Biochemist: What surface does this 66-residue minibinder cover on its target, a DUF4325 domain-containing protein from Gammaproteobacteria?

The target sequence is MKIIVEEVVGSNAISMQSGRNLYEKIHAPLIASEHVELDFSGVELFASPFFNASIGLLLQDIKLENLQRDMNIINLSTFGRQLLNLVIENAIKYYAMDAASDANLNEIIKNSDD

The starting binder is MDEEVERVIRILREELGFSEEKAIEFAMYGAVLADAYPEEHERAREALARRMGDEPARFYGMPPPR

Computed backbone of the complex, before any changes:
């Protein structure tokens, strides 16, 4: 599946709502382990709420390794890639902190029983 | 441009006293700057949650990991 991002969100990928619009097109395919290619040709502006709501949100219920396998991003500017990397790092910490907290608690309880 | 983004900018100016330039910068990049300005980020997130709801507060100001 190939998505021309500009056709979904226009040339300004800045708002939370535009991010949700992209998320709604790619979430189900990615859950089904289908390949998705995002083509950012023509997208001139980027902002963190867009990436948070489109790609960062995927990390709530899709593992990073599965996204790396199934999602390919082309024609994203250097600035856009830098911003997306920061968004992904924050999303991993945000969602993984909840998982890591549960895992740490389980580790403590497990060791006490053993 | 986007009424959602303009509303975020207006709230940041009204609630936190940001200049127009600072409000735009926060609306666009504030979520990834939270570690640099944690107190300001928290105030902005709280204002957005109060004025726009939990989703805009989350996506415009995703909390830093702690």
């Amino acid at each position: 599946m190939k998505i021309i991002v500009e056709e979904v969100v226009g040339s300004n990928a800045i708002s939370m709502q535009s991010g949700r619009n992209l998320y709604e097109k790619i979430h189900a395919p990615l859950i089904a382990s289908e390949h998705v290619e995002l083509d950012f040709s023509g997208v001139e502006l980027f902002a963190s709420p867009f990436f948070n709501a489109s790609i960062g949100l995927l990390l709530q219920d899709i593992k990073l390794e599965n996204l790396q396998r199934d999602m390919n991003i082309i024609n994203l500017s250097t600035f856009g890639r830098q911003l997306l990397n920061l968004v992904i790092e924050n999303a991993i910490k945000y969602y993984a902190m909840d998982a890591a907290s549960d895992a740490n608690l389980n580790e403590i309880i497990k060791n006490s029983d053993d | 441009m986007d009424e959602e983004v303009e509303r975020v900018i207006r709230i940041l100016r009204e609630e936190l006293g940001f200049s127009e330039e600072k409000a735009i910068e926060f609306a666009m990049y504030g979520a990834v700057l939270a570690d640099a300005y944690p107190e300001e980020h928290e105030r902005a997130r709280e204002a957005l949650a109060r004025r726009m709801g939990d989703e805009p507060a989350r996506f415009y100001g995703m909390p830093p990991p702690r």

Structural biologist: A mostly helical, largely hydrophobic one. Binder Phe59 sits among target Met16, Asn52, Ala53 and Leu57, while the binder's second helix runs from target Ala47 and Ser48 across Phe79, Leu83 and Leu86. The structures are computed, and every effect on binding is judged from a prediction of the interface rather than measured.

Biochemist: What do E20R, M28L and P56A do in the first trial?

Structural biologist: Together they are predicted to boost binding, making this the current lead. Leu28 in helix 2 keeps methionine's packing against target Ala47 and its backbone hydrogen bonds to Ser48. Ala56 in helix 4 still touches target Met16, and binder position 20 has no steady partner either way. Binder Pro65 gains target Tyr94, but the contacts single out no substitution.

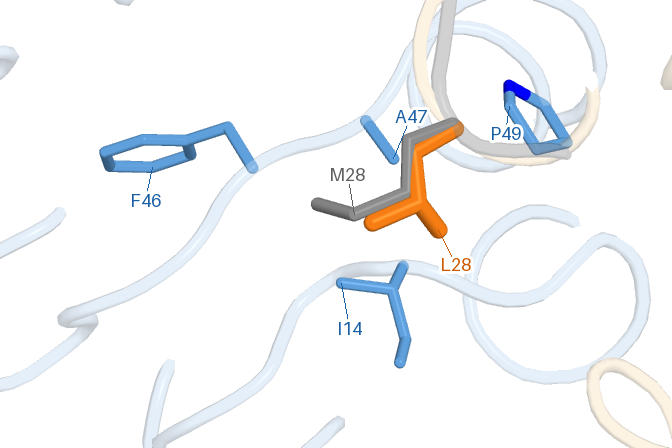
M28L near target Ile14, Ala47 and Pro49, with the old side chain gray, the new orange and target residues blue. Dashes in these pictures mark polar contacts in a single prediction; the text counts only contacts that most of the models share.

Biochemist: And adding Y29F, V32I, Y60F and P63K?

Structural biologist: That is predicted to be very damaging, with no reliable placement. Phenylalanine lacks the hydroxyl that bonds binder Tyr60 to the target's Met16 backbone. However, the other substitutions alter residues lying against target Phe79, Leu83, Leu86 and Tyr94, so the cause stays open.

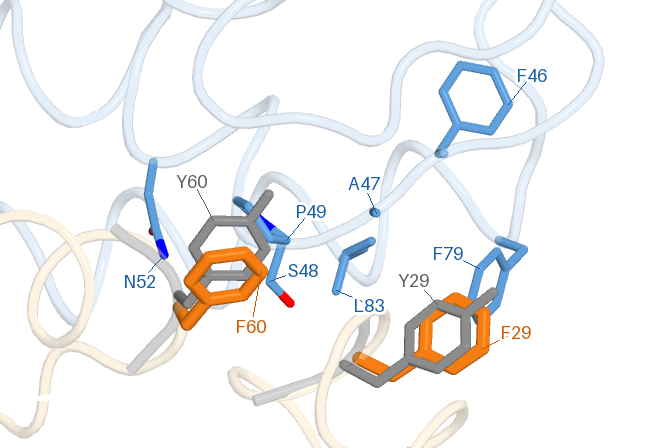
Y29F and Y60F among target Phe46, Pro49, Phe79 and Leu83.

Biochemist: How about E4D, E55D, R58K and F59M?

Structural biologist: The modelled interaction gets much weaker. Asp4 loses glutamate's hydrogen bonds to the target backbone at Met16 and Gln17, and Asp55 loses the salt bridge to target Arg20, probably for lack of reach. Met59 gives up target Leu57, while Lys58 retains target Tyr94.

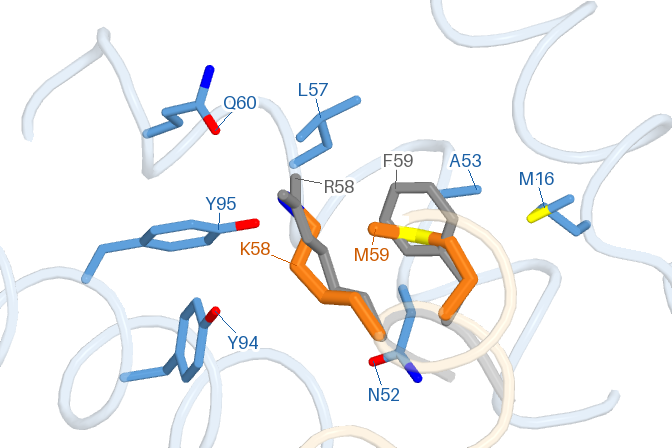
F59M and R58K beside target Met16, Leu57 and Tyr94.

Biochemist: What happens with E4Y, A31Q and R58L?

Structural biologist: The design is predicted to bind far worse, and its position is uncertain. It removes binder Glu4's hydrogen-bonding carboxylate, enlarges the alanine facing target Leu86, and replaces the arginine against target Tyr94.

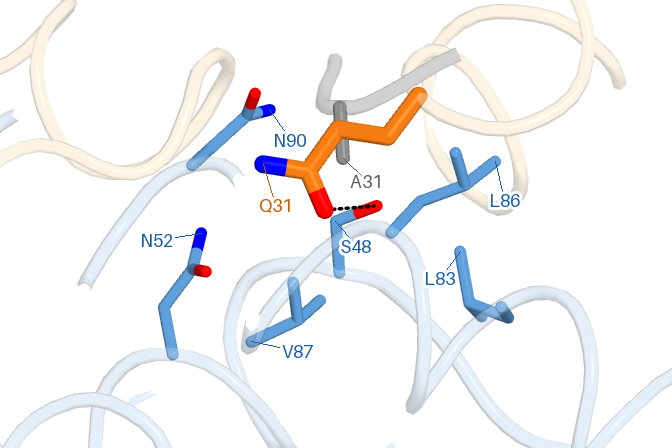
A31Q near target Ser48, Leu86 and Asn90.

Biochemist: And A31P, R58Y and F59L?

Structural biologist: They are predicted to diminish binding. Pro31 and Tyr58 each touch more of the target, but Leu59 falls short of target Ala53 and Leu57, and the salt bridge to target Arg20 disappears. Wider contact elsewhere apparently fails to compensate.

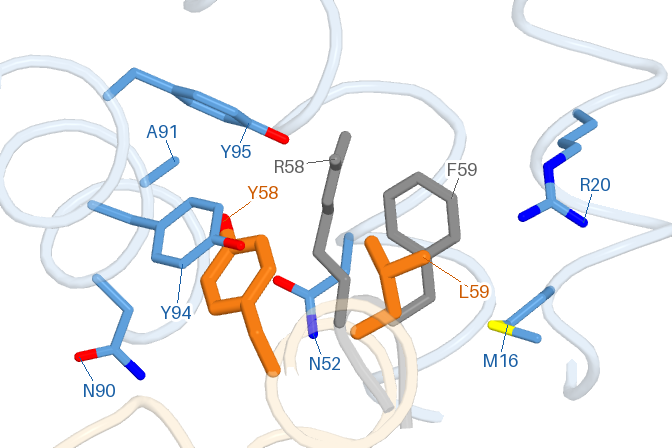
F59L and R58Y beside target Met16, Asn52, Tyr94 and Tyr95.

Biochemist: What about G30D with F59I?

Structural biologist: This pair is predicted to be highly damaging. Binder Gly30 bonds through its backbone to target Ser48, whereas aspartate only grazes Ser48 and Asn52, perhaps because a charged side chain fits poorly there. Branched Ile59 picks up target Pro49 but loses Leu57.

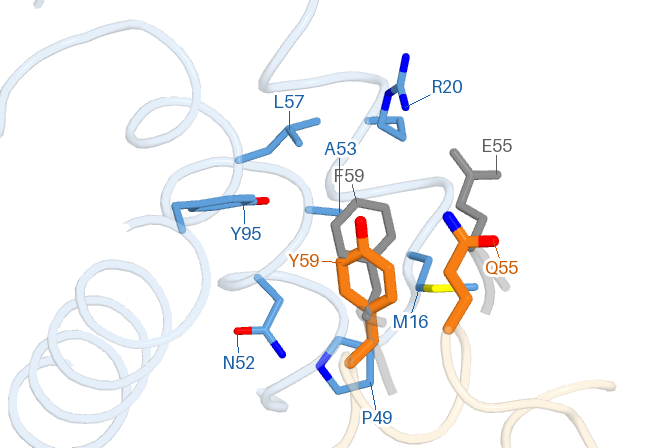
F59Y and E55Q near target Met16, Arg20 and Leu57.

Biochemist: Before leaving that pair, how does the preceding trial, E4R, E55Q, F59Y and P65I, compare with the current lead?

Structural biologist: It is predicted to bind much worse, without a dependable pose. Arg4 cannot accept glutamate's hydrogen bonds, Gln55 drops the charge facing target Arg20, and Tyr59 adds a hydroxyl to a ring that lay against target Leu57. The proline beside target Lys93 and Tyr94 goes too. Neither this set nor G30D with F59I is carried forward.

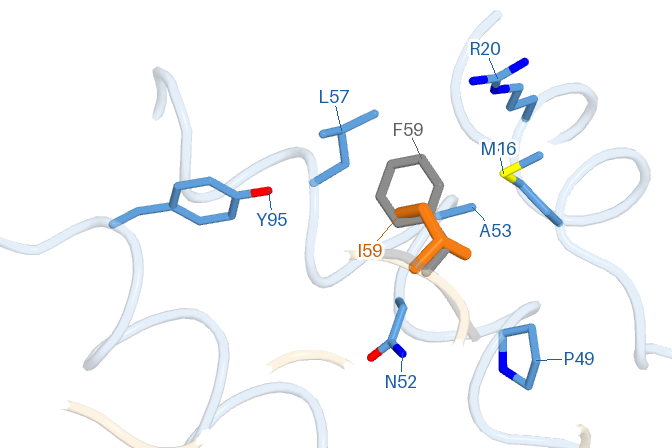
F59I among target Met16, Pro49, Ala53 and Leu57.

Biochemist: How do E4M and M62Y fare?

Structural biologist: The modelled interaction gets far weaker, with no clear arrangement. Met4 lacks the carboxylate, and a rigid tyrosine may not fit where the binder's flexible loop residue Met62 nestles among target Asn52, Asn90, Ala91, Tyr94 and Tyr95.

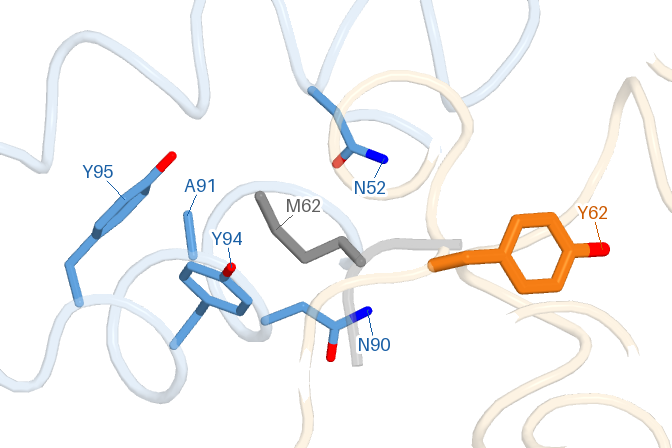
M62Y laid onto the earlier design's pose, near target Asn52, Tyr94 and Tyr95.

Biochemist: And A27D with A31K?

Structural biologist: They are predicted to diminish binding sharply. Asp27 gains a backbone hydrogen bond to target Ser48 and packing with Pro49, but Lys31 trades target Leu86 for Asn90. Binder Val32 also leaves that leucine, suggesting that helix 2 loses hydrophobic support.

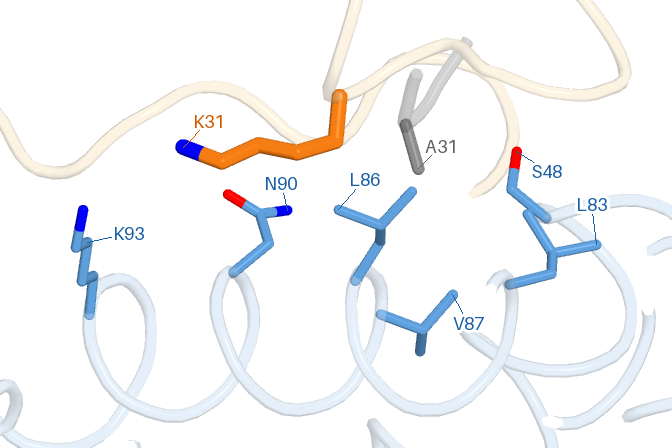
A31K near target Leu83, Leu86 and Asn90.

Biochemist: What follows from V32Y, F59W and Y60W?

Structural biologist: A much weaker modelled interaction, with no trustworthy pose. All three enlarge side chains already against the target, so crowding around its Leu86, Met16 and Pro49 is plausible.

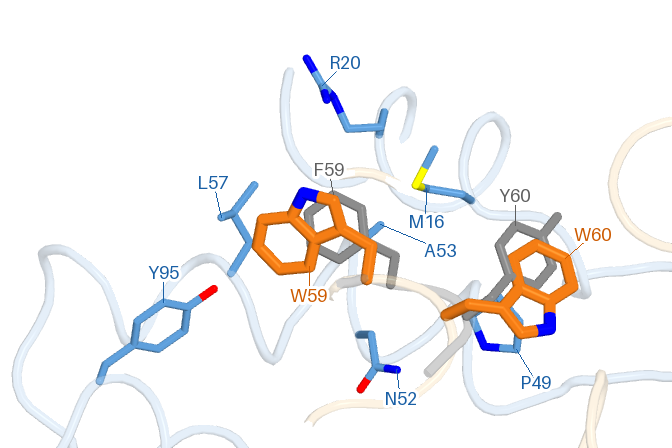
F59W and Y60W beside target Met16, Pro49 and Asn52.

Biochemist: How about A31P, E42R, A44M and E55Q?

Structural biologist: These are predicted to be advantageous, and all four enter the current lead. Pro31 rests against target Ser48, where alanine touched Leu86. Gln55 replaces the salt bridge to target Arg20 with a hydrogen bond, so that charge seems dispensable, as does binder Tyr60's bond to target Met16, now lost. Positions 42 and 44 in binder helix 3 make no lasting target contact, and the source of the gain is unclear.

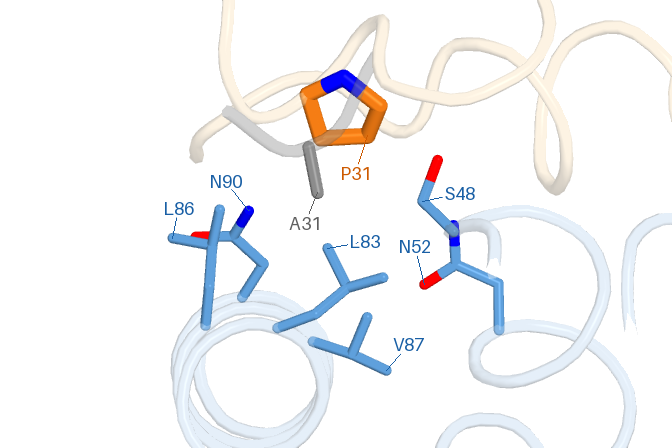
A31P near target Ser48, Leu86 and Asn90.

Biochemist: What do E4V and A56Q do from there?

Structural biologist: The variant is predicted to bind far worse and cannot be placed reliably. Valine cannot reproduce binder Glu4's bonds to the target backbone, and glutamine puts polar bulk where alanine met target Met16.

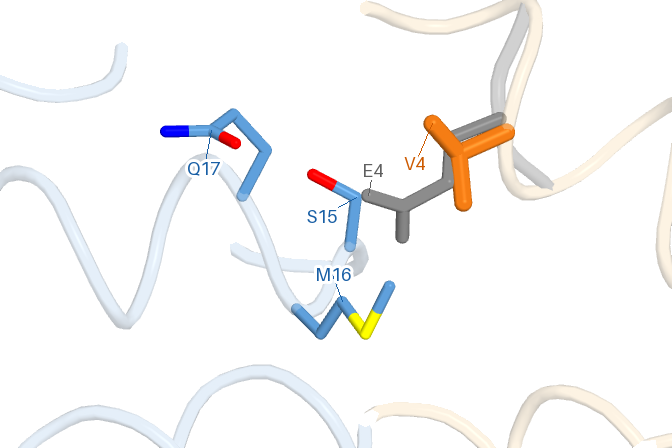
E4V laid onto the earlier design's pose, beside target Ser15, Met16 and Gln17.

Biochemist: And A56F, F59I, Y60Q and M62L?

Structural biologist: They are predicted to be severely damaging, leaving the pose unresolved. The first three reshape helix 4's packing around target Met16, removing both original rings, while Leu62 introduces branching where methionine met target Tyr94 and Tyr95.

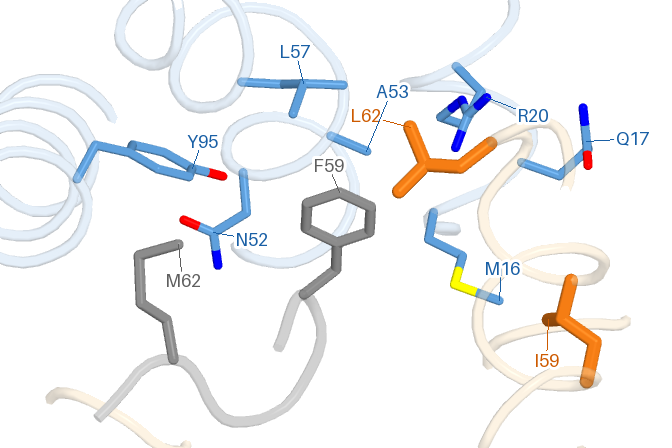
F59I and M62L laid onto the earlier design's pose, near target Met16, Asn52 and Tyr95.

Biochemist: What about V8I, L28F, P31G and Q55E?

Structural biologist: The modelled interaction gets weaker. Phe28 keeps leucine's contacts, Ile8 stays off the interface, and Glu55 restores the salt bridge to target Arg20. But Gly31 only brushes target Ser48, and binder Tyr29 loses its hydrogen bond to the target's Phe46 backbone. Flexible glycine may loosen helix 2.

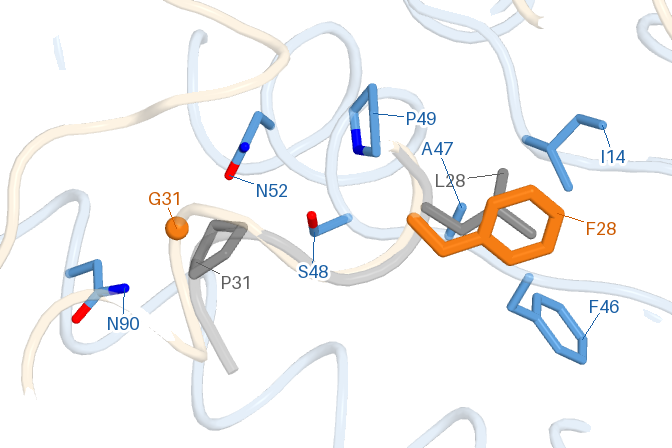
L28F and P31G beside target Ile14, Ala47 and Ser48.

Biochemist: How do H41N and P63V fare?

Structural biologist: The design is predicted to bind better and becomes the current lead. Position 41 in binder helix 3 has no stable target contact before or after, and loop residue Val63 merely skims target Tyr94, against which proline packed. Binder Tyr29 gains target Ala47, but the contacts explain little here.

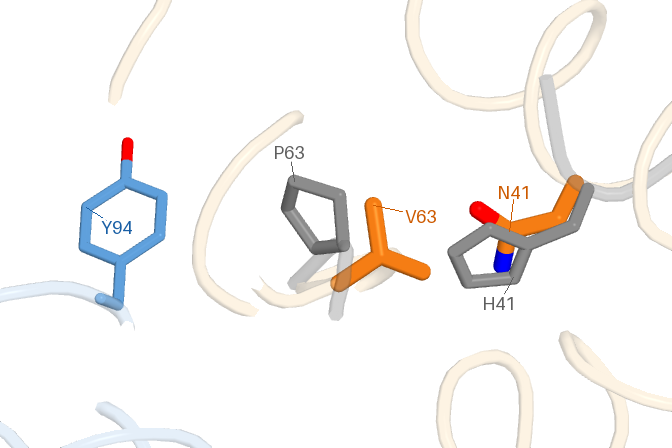
P63V and H41N, with target Tyr94.

Biochemist: And V5T with P31R?

Structural biologist: They are predicted to diminish binding greatly. The more polar Thr5 in helix 1 keeps target Ile14 but loses Ser15. Arg31 leaves target Ser48 for Asn90, the residue lysine also reached, possibly because long side chains fit poorly here.

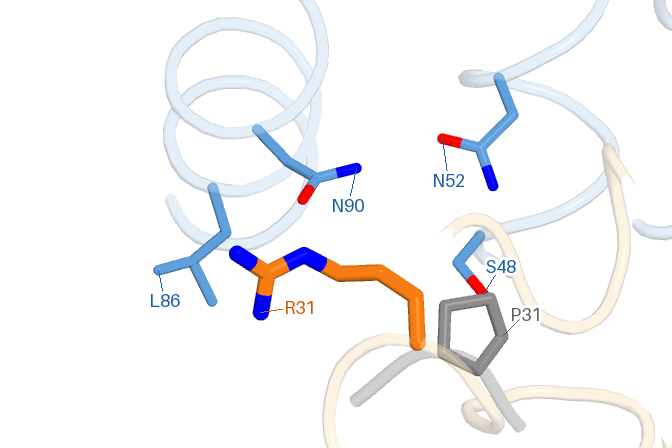
P31R near target Ser48, Leu86 and Asn90.

Biochemist: What happens with E4L, V5F, Q55V and F59L?

Structural biologist: The modelled interaction becomes much weaker, with no settled placement. Leu4 and Val55 lack the groups that bonded to the target's Met16, Gln17 and Arg20. Phe5 adds bulk where valine met target Ile14, and Leu59 removes the ring that reached target Leu57.

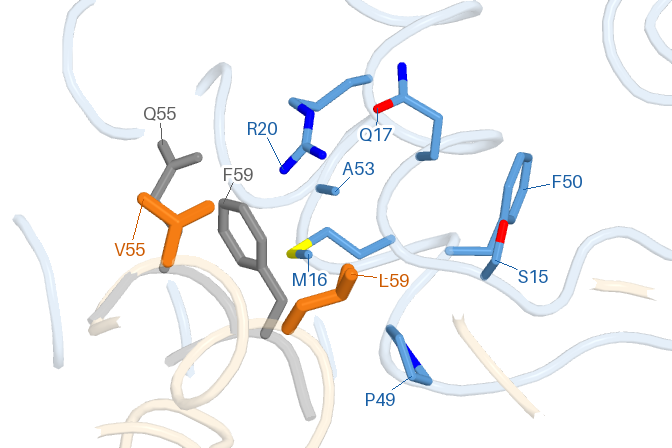
F59L and Q55V laid onto the earlier design's pose, near target Met16, Arg20 and Ala53.

Biochemist: And P31H, F59L and P65W?

Structural biologist: That trial is predicted to be very damaging. His31 hydrogen-bonds to target Ser48, but Leu59 again misses target Leu57. Despite its size, Trp65 in the binder's tail keeps only target Met97, losing Lys93 and Tyr94.

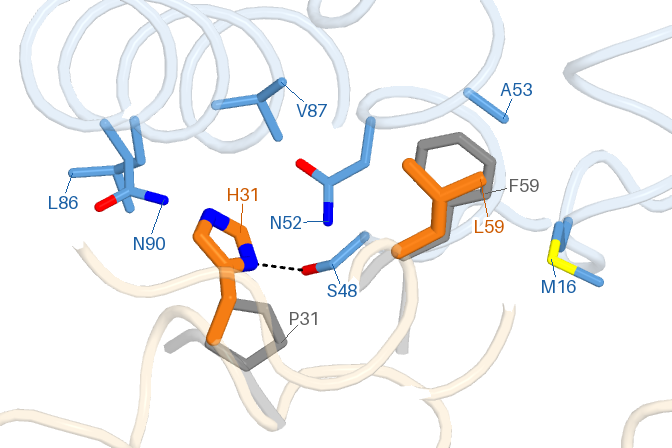
F59L and P31H among target Met16, Ser48, Asn52 and Asn90.

Biochemist: Which design comes out best overall?

Structural biologist: The one carrying E20R, M28L, A31P, H41N, E42R, A44M, E55Q, P56A and P63V. It is predicted to bind far better than the start, with a confidently modelled interface.

Its sequence is MDEEVERVIRILREELGFSREKAIEFALYGPVLADAYPEENRRMREALARRMGDQAARFYGMVPPR

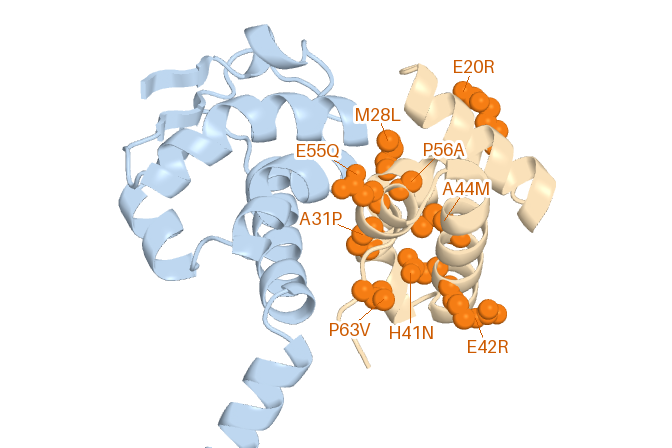
The final complex, with the target pale blue, the binder pale orange and side chains that differ from the start as orange spheres.

Biochemist: So what does this target want from a binder?

Structural biologist: Substitutions always come in groups here, so each preference is an inference. The predictions favor phenylalanine at binder position 59, spanning target Met16 to Leu57, and glutamate at binder position 4, bonding to the target backbone. Every trial replacing either fares worse. They also favor binder Ala56 and Tyr60 around target Met16, and binder Met62 and Pro65 against target Tyr94.

In helix 2, the favored arrangement has binder Leu28's backbone bonded to target Ser48, binder Tyr29 and Val32 over the target's Phe79, Leu83 and Leu86, and a compact proline or alanine at binder position 31. Glutamine or glutamate at binder position 55 can reach target Arg20. The predictions argue against shortening those polar side chains, placing long ones at binder position 31, adding aspartate near target Ser48, or enlarging the rings beside target Met16.